Nanobody design against the nucleoid-associated protein CFE21_00365

The binder covers a mostly helical surface of CFE21_00365, a nucleoid-associated protein from Bacteroidota. Acidic side chains lie there among hydrophobic ones, with a short loop alongside. All structures and outcomes here come from modelling, so they are plausible predictions that no experiment has checked.

Target sequence: MFDKLGAAKQMADDVKAKLDTITVTGEAANGQVKVVSTGNRKITEVTVDESLLNPVNKEELEDLLVIATNRALELAENVSESEMRAMMSSMMPGLGGLFGK

Starting nanobody: QVQLVETGGGLVQAGGSLRLSCAASGNIGGRNIMGWYRQAPGKQRELVAAISRSGTTDYADSVQGRFTISRDNAKNAVYLQMNSLTPEDTAVYFCNARVLEPSGGGSLYNYWGQGTQVTVSS

Residues are numbered sequentially along each chain, without an antibody numbering scheme. Each variant changes the binder and is compared with the reference, the best design so far, which is initially the starting nanobody.

1. Q: What happens when leucine 100, in CDR3, changes to lysine?

A: The modelled interface deteriorates. Leu100 rests against the target's Asp63 and Leu64, whereas the variant has no reliable binding pose. Lysine could in principle pair with the aspartate, but a charge probably suits the neighbouring leucine poorly.

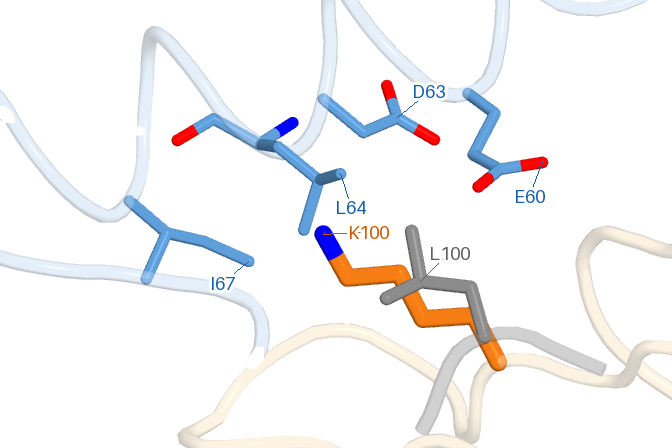
Leucine 100 to lysine, overlaid on the reference pose near target Asp63 and Leu64, with the old side chain gray, the new one orange and target residues blue. The close-ups each come from a single predicted structure, whose polar contacts are dashed; the text counts only contacts that most of the models share.

2. Q: What follows from alanine 50 to arginine and serine 52 to histidine in CDR2, with glycine 105 to arginine in CDR3?

A: Together they make the modelled interface deteriorate. Ala50 and Ser52 graze the target's Val56, and Gly105 forms a backbone hydrogen bond with target Ala29. The variant cannot be placed confidently. Three larger side chains may crowd the site, though none is tested alone.

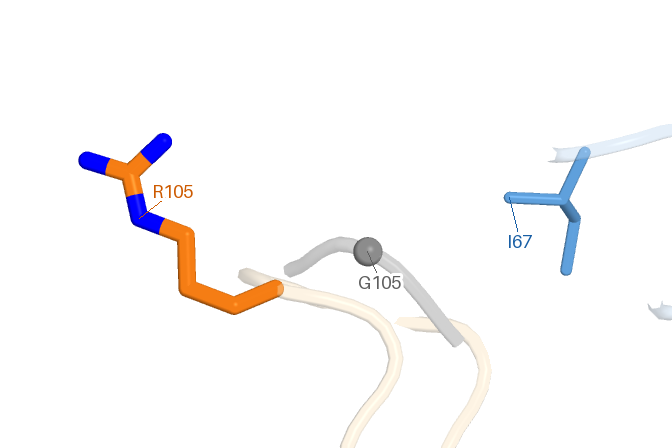
Glycine 105 to arginine, overlaid on the reference pose near target Ile67.

3. Q: How does CDR3 take proline 102 to serine and glycine 106 to tyrosine?

A: The modelled interface deteriorates. Pro102 lightly touches target Ile67, and Gly106 hydrogen-bonds to the backbone of target Ala29. No dependable pose remains. Either losing proline's stiffness or adding a ring in glycine's place could disturb the loop.

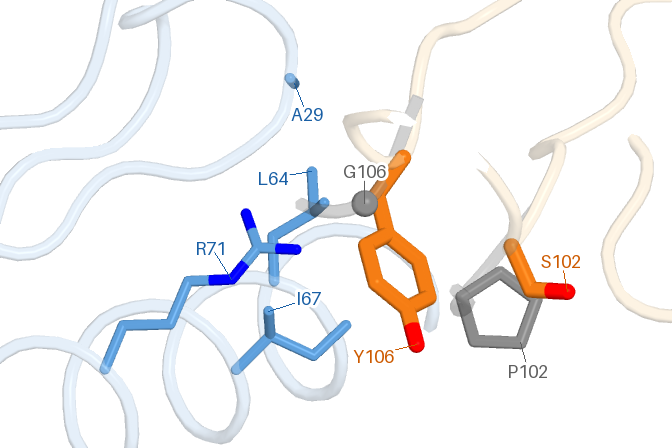
Proline 102 to serine and glycine 106 to tyrosine, with target Ala29, Leu64, Ile67 and Arg71.

4. Q: What does arginine 31 to glutamate do in CDR1?

A: With this change the modelled interface deteriorates. Arg31 forms salt bridges with the target's Glu59 and Asp63 and lies against its Glu60. Glutamate would bring negative charge into this acidic cluster, and repulsion is a likely reason the pose becomes uncertain.

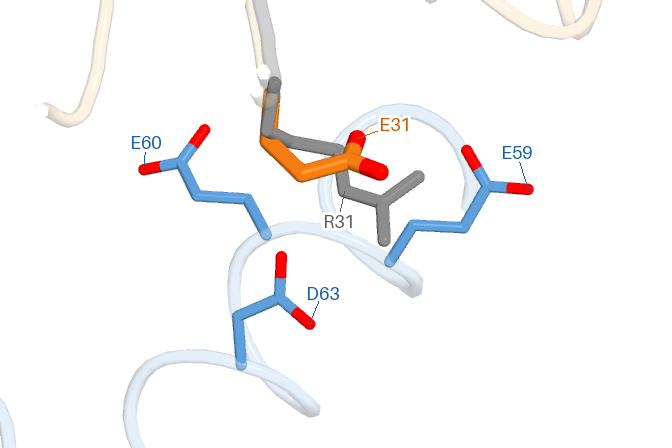
Arginine 31 to glutamate, overlaid on the reference pose beside target Glu59, Glu60 and Asp63.

5. Q: What about isoleucine 33 to tyrosine in CDR1, with leucine 108 to threonine in CDR3?

A: The modelled interface again deteriorates. Ile33 sits against target Val56 and Asn57, while Leu108 spans target Ala29, Glu60 and Leu64. The variant finds no convincing pose. Tyrosine may be too bulky, or threonine too short and polar.

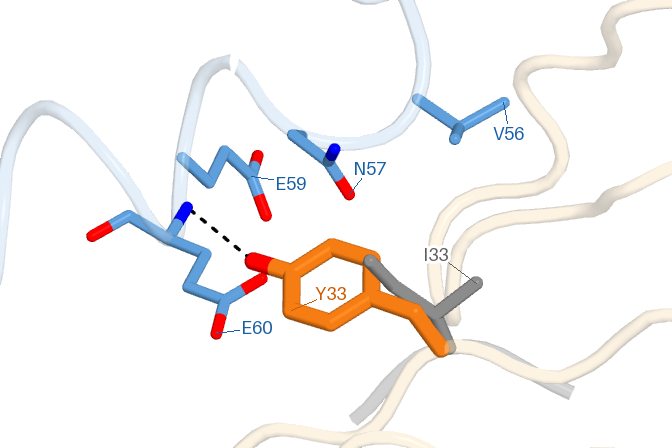
Isoleucine 33 to tyrosine, with target Val56, Asn57, Glu59 and Glu60.

6. Q: What is the effect of glycine 106 to valine alone?

A: The modelled interface deteriorates. Gly106 bonds to target Ala29 through its backbone, and valine leaves the pose unresolved. The close approach may need glycine's small size or flexibility, which would also fit the tyrosine in variant 3.

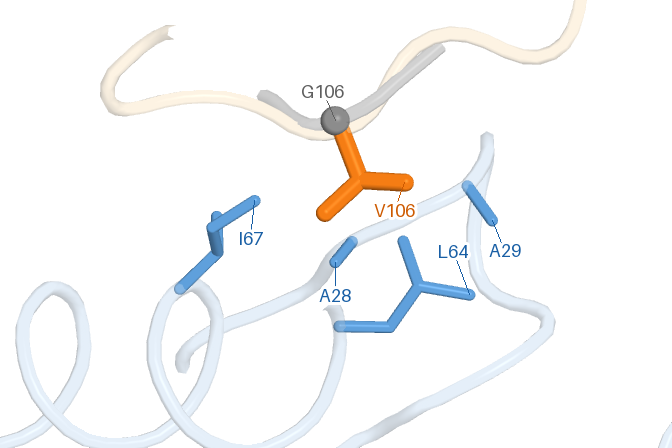
Glycine 106 to valine, overlaid on the reference pose near target Ala28, Ala29, Leu64 and Ile67.

7. Q: How do isoleucine 33 to proline and proline 102 to glycine fare?

A: The pair makes the modelled interface deteriorate. Ile33's contacts with target Val56 and Asn57, and Pro102's faint one with target Ile67, give way to an uncertain pose. Proline may distort CDR1, and glycine may loosen CDR3.

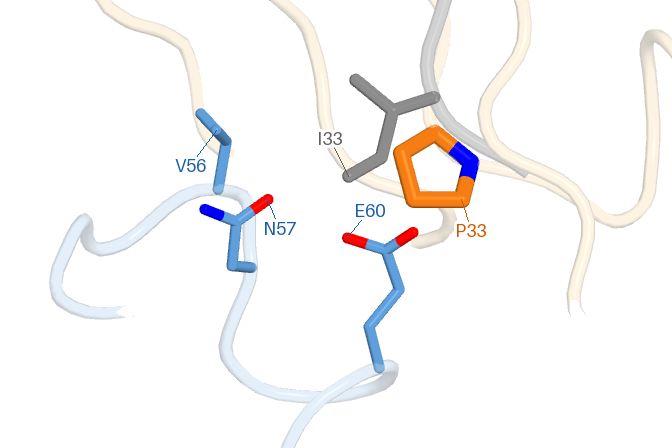
Isoleucine 33 to proline, with target Val56, Asn57 and Glu60.

8. Q: What comes of isoleucine 33 to glutamine and alanine 50 to phenylalanine?

A: Here the modelled interface deteriorates. Both original residues meet target Val56, Ile33 closely and Ala50 marginally, and the variant has no trustworthy pose. Compact nonpolar groups may suit that valine better than an amide or a large ring.

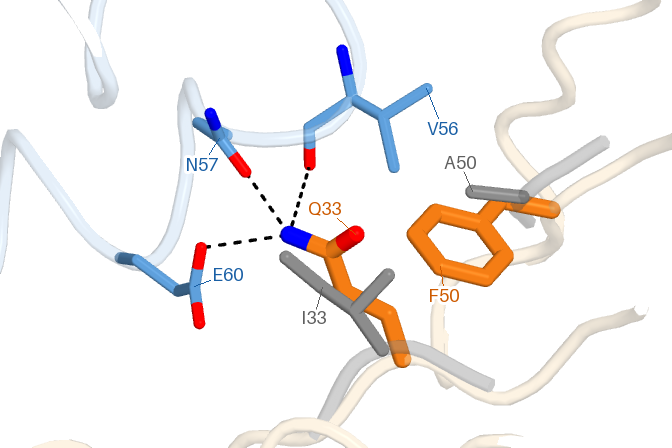
Isoleucine 33 to glutamine and alanine 50 to phenylalanine, with target Val56, Asn57 and Glu60.

9. Q: What happens with arginine 31 to lysine and serine 52 to glycine?

A: The modelled interface deteriorates, with no assured pose. Lysine keeps the charge but lacks the broad guanidinium group of Arg31, which bridges target Glu59 and Asp63. Ser52's light contact with target Val56 and Glu59 is also altered, so lysine cannot be singled out.

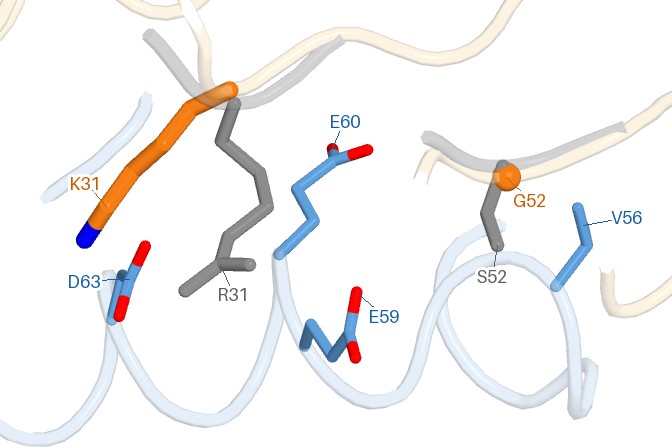
Arginine 31 to lysine and serine 52 to glycine, overlaid on the reference pose near target Val56, Glu59 and Asp63.

10. Q: What results from arginine 31 to asparagine, isoleucine 51 to valine in CDR2, and leucine 100 to tyrosine?

A: With all three, the modelled interface deteriorates. Asparagine cannot replace Arg31's salt bridges, and tyrosine may fit poorly where Leu100 meets target Asp63 and Leu64. Ile51 only brushes target Val56. The variant's placement is unreliable, and the causes cannot be separated.

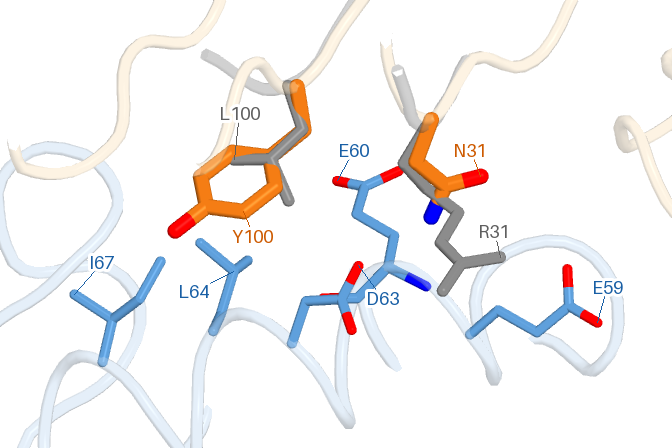
Arginine 31 to asparagine and leucine 100 to tyrosine, overlaid on the reference pose near target Glu59, Asp63 and Leu64.

11. Q: What if arginine 31 goes to serine and arginine 98, in CDR3, to asparagine?

A: The modelled interface deteriorates. Arg98 normally hydrogen-bonds to target Asn57 and pairs with target Glu60. Removing both arginines takes away all the binder's salt bridges to this acidic surface, plausibly explaining why no firm pose emerges.

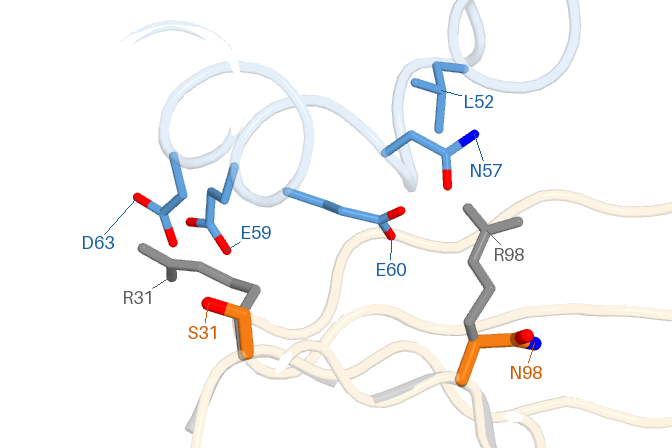
Arginine 31 to serine and arginine 98 to asparagine, overlaid on the reference pose near target Asn57, Glu59, Glu60 and Asp63.

12. Q: What does serine 52 to glycine do by itself?

A: Even alone, it makes the modelled interface deteriorate. Ser52's slight contacts with target Val56 and Glu59 hardly explain the loss of a clear pose; perhaps serine supports CDR2's shape. This change could therefore account for variant 9 without the lysine.

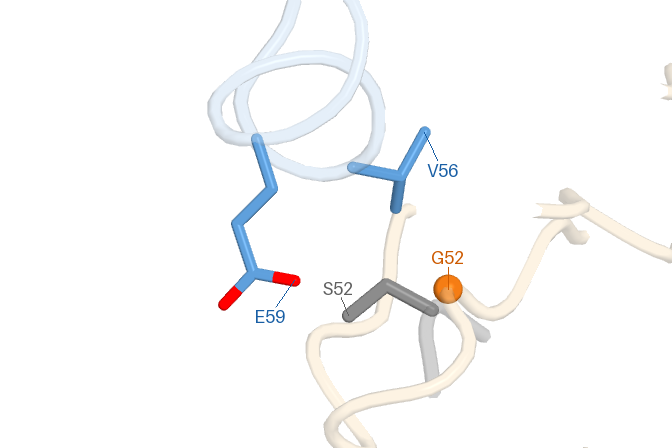
Serine 52 to glycine, with target Val56 and Glu59.

13. Q: How does CDR3 take leucine 100 to isoleucine and glycine 105 to proline?

A: The modelled interface improves, and this variant becomes the reference. Ile100 keeps target Leu64 as a partner and trades Asp63 for Glu60. Pro105 gives up glycine's backbone bond to target Ala29, instead skimming that loop and target Ile67. The binder's Ile33 gains contact with Glu60, while Arg31 shifts from Glu59 and Glu60 toward Asp63, losing its Glu59 salt bridge. Proline may steady CDR3, but neither change is isolated here.

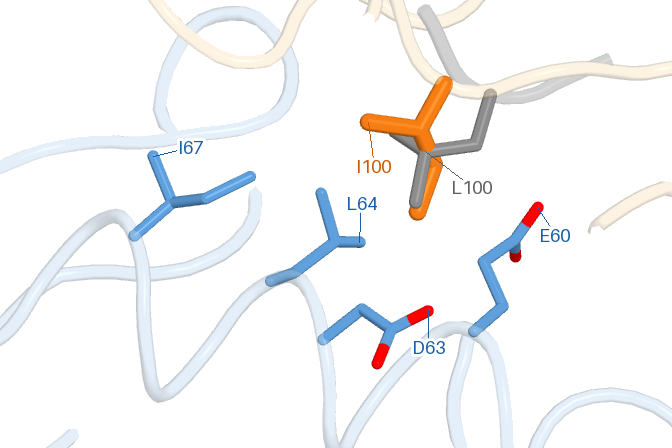
Leucine 100 to isoleucine, with target Glu60, Asp63, Leu64 and Ile67.

14. Q: What follows from serine 52 to alanine and leucine 108 to threonine?

A: The modelled interface deteriorates sharply, and the pose is no longer dependable. Ser52, at the fringe of target Val56 and Glu59, loses its hydroxyl. Threonine probably cannot cover target Ala29, Glu60 and Leu64 as Leu108 does. Variant 5 fits that reading, but it too contains another change.

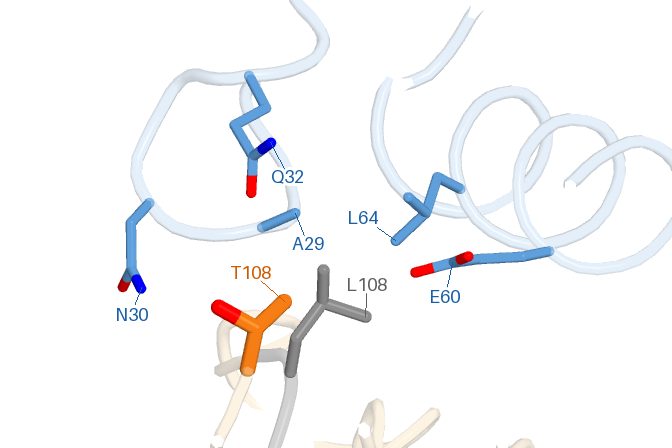
Leucine 108 to threonine, with target Ala29, Glu60 and Leu64.

15. Q: What is the effect of glutamate 101 to aspartate in CDR3?

A: The modelled interface improves, so Asp101 is carried into the reference. Neither residue touches the target steadily. However, the binder's Ile100 moves from target Glu60 to Asp63, and Pro102 now leans on target Ile67 and hydrogen-bonds through its backbone to target Arg71. The shorter side chain seems to act indirectly, by reshaping the loop.

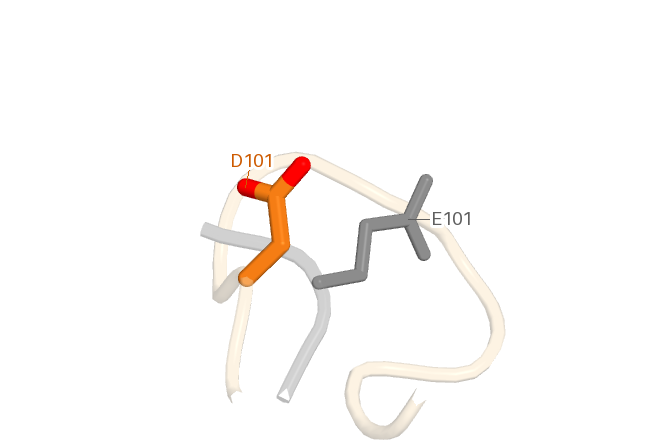
Glutamate 101 to aspartate, with no target residue near enough to draw.

16. Q: What happens when isoleucine 100 changes back to leucine?

A: The modelled interface holds about level, and the reference keeps Ile100. Both side chains lie against target Asp63 and Leu64. Pro102 loses its contacts with target Ile67 and Arg71, and Ile33 loses Glu60. In exchange, Pro105 gains a backbone bond to target Ala29, and Arg31 and Arg98 settle against Glu59 and Glu60 respectively. The tie hints that proline mattered more than isoleucine in variant 13.

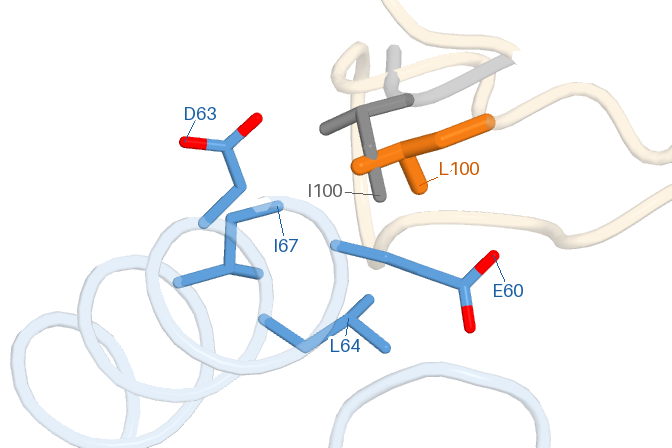
Isoleucine 100 to leucine, with target Glu60, Asp63, Leu64 and Ile67.

17. Q: What comes of isoleucine 51 to glutamate, arginine 53 to serine and aspartate 58 to threonine, in and around CDR2?

A: The modelled interface improves, and all three changes enter the reference. Glu51 grazes target Val56 as isoleucine did, and Ser53 loses arginine's faint contact with target Glu59. Thr58 stays against Val56 but drops aspartate's hydrogen bond to target Asn54. Meanwhile, the binder's Arg31 rests on Glu59, hydrogen-bonds to its backbone and gains a salt bridge with target Glu62. Better seating of Arg31 may explain the gain, though no single change can be credited.

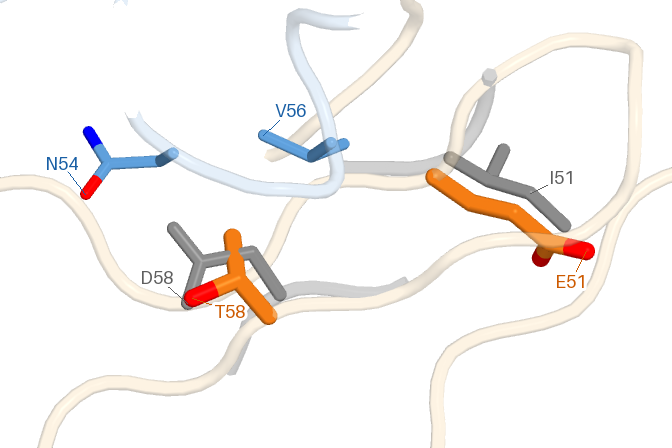
Aspartate 58 to threonine and isoleucine 51 to glutamate, with target Asn54 and Val56.

Variant 17 is the best design overall, with a confidently modelled interface greatly improved over the start. It carries Glu51, Ser53, Thr58, Ile100, Asp101 and Pro105.

Final nanobody: QVQLVETGGGLVQAGGSLRLSCAASGNIGGRNIMGWYRQAPGKQRELVAAESSSGTTTYADSVQGRFTISRDNAKNAVYLQMNSLTPEDTAVYFCNARVIDPSGPGSLYNYWGQGTQVTVSS

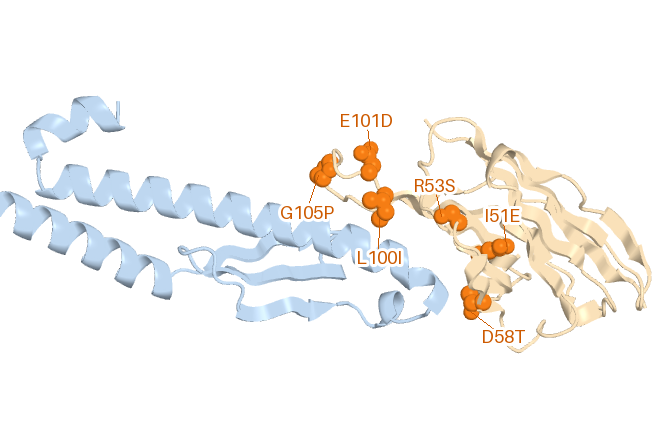
The final complex, with the target pale blue, the binder pale orange and side chains that differ from the start as orange spheres.

For this target, the predictions favor positive charge facing the acidic helix: binder Arg31 for target Glu62 and Asp63, and Arg98 for Glu60. Binder Ser54 adds a hydrogen bond to Glu59. They also favor medium-sized aliphatic side chains, with Ile33 against target Val56, isoleucine or leucine at 100 against Leu64, and Leu108 between Ala29 and Leu64. The binder's Thr56 and Thr58 help cover target Val56.

In CDR3, the favored loop has Asp101, prolines at 102 and 105, and Gly106. Its backbone bonds to target Arg71 and Ala29, while Pro102 and Ser107 rest on Ile67. The clearest things to avoid are glutamate at binder position 31, lysine at 100, valine at 106 and glycine at 52. Replacing Ile33 or Leu108 also looks unfavorable, though that evidence comes only from combined changes.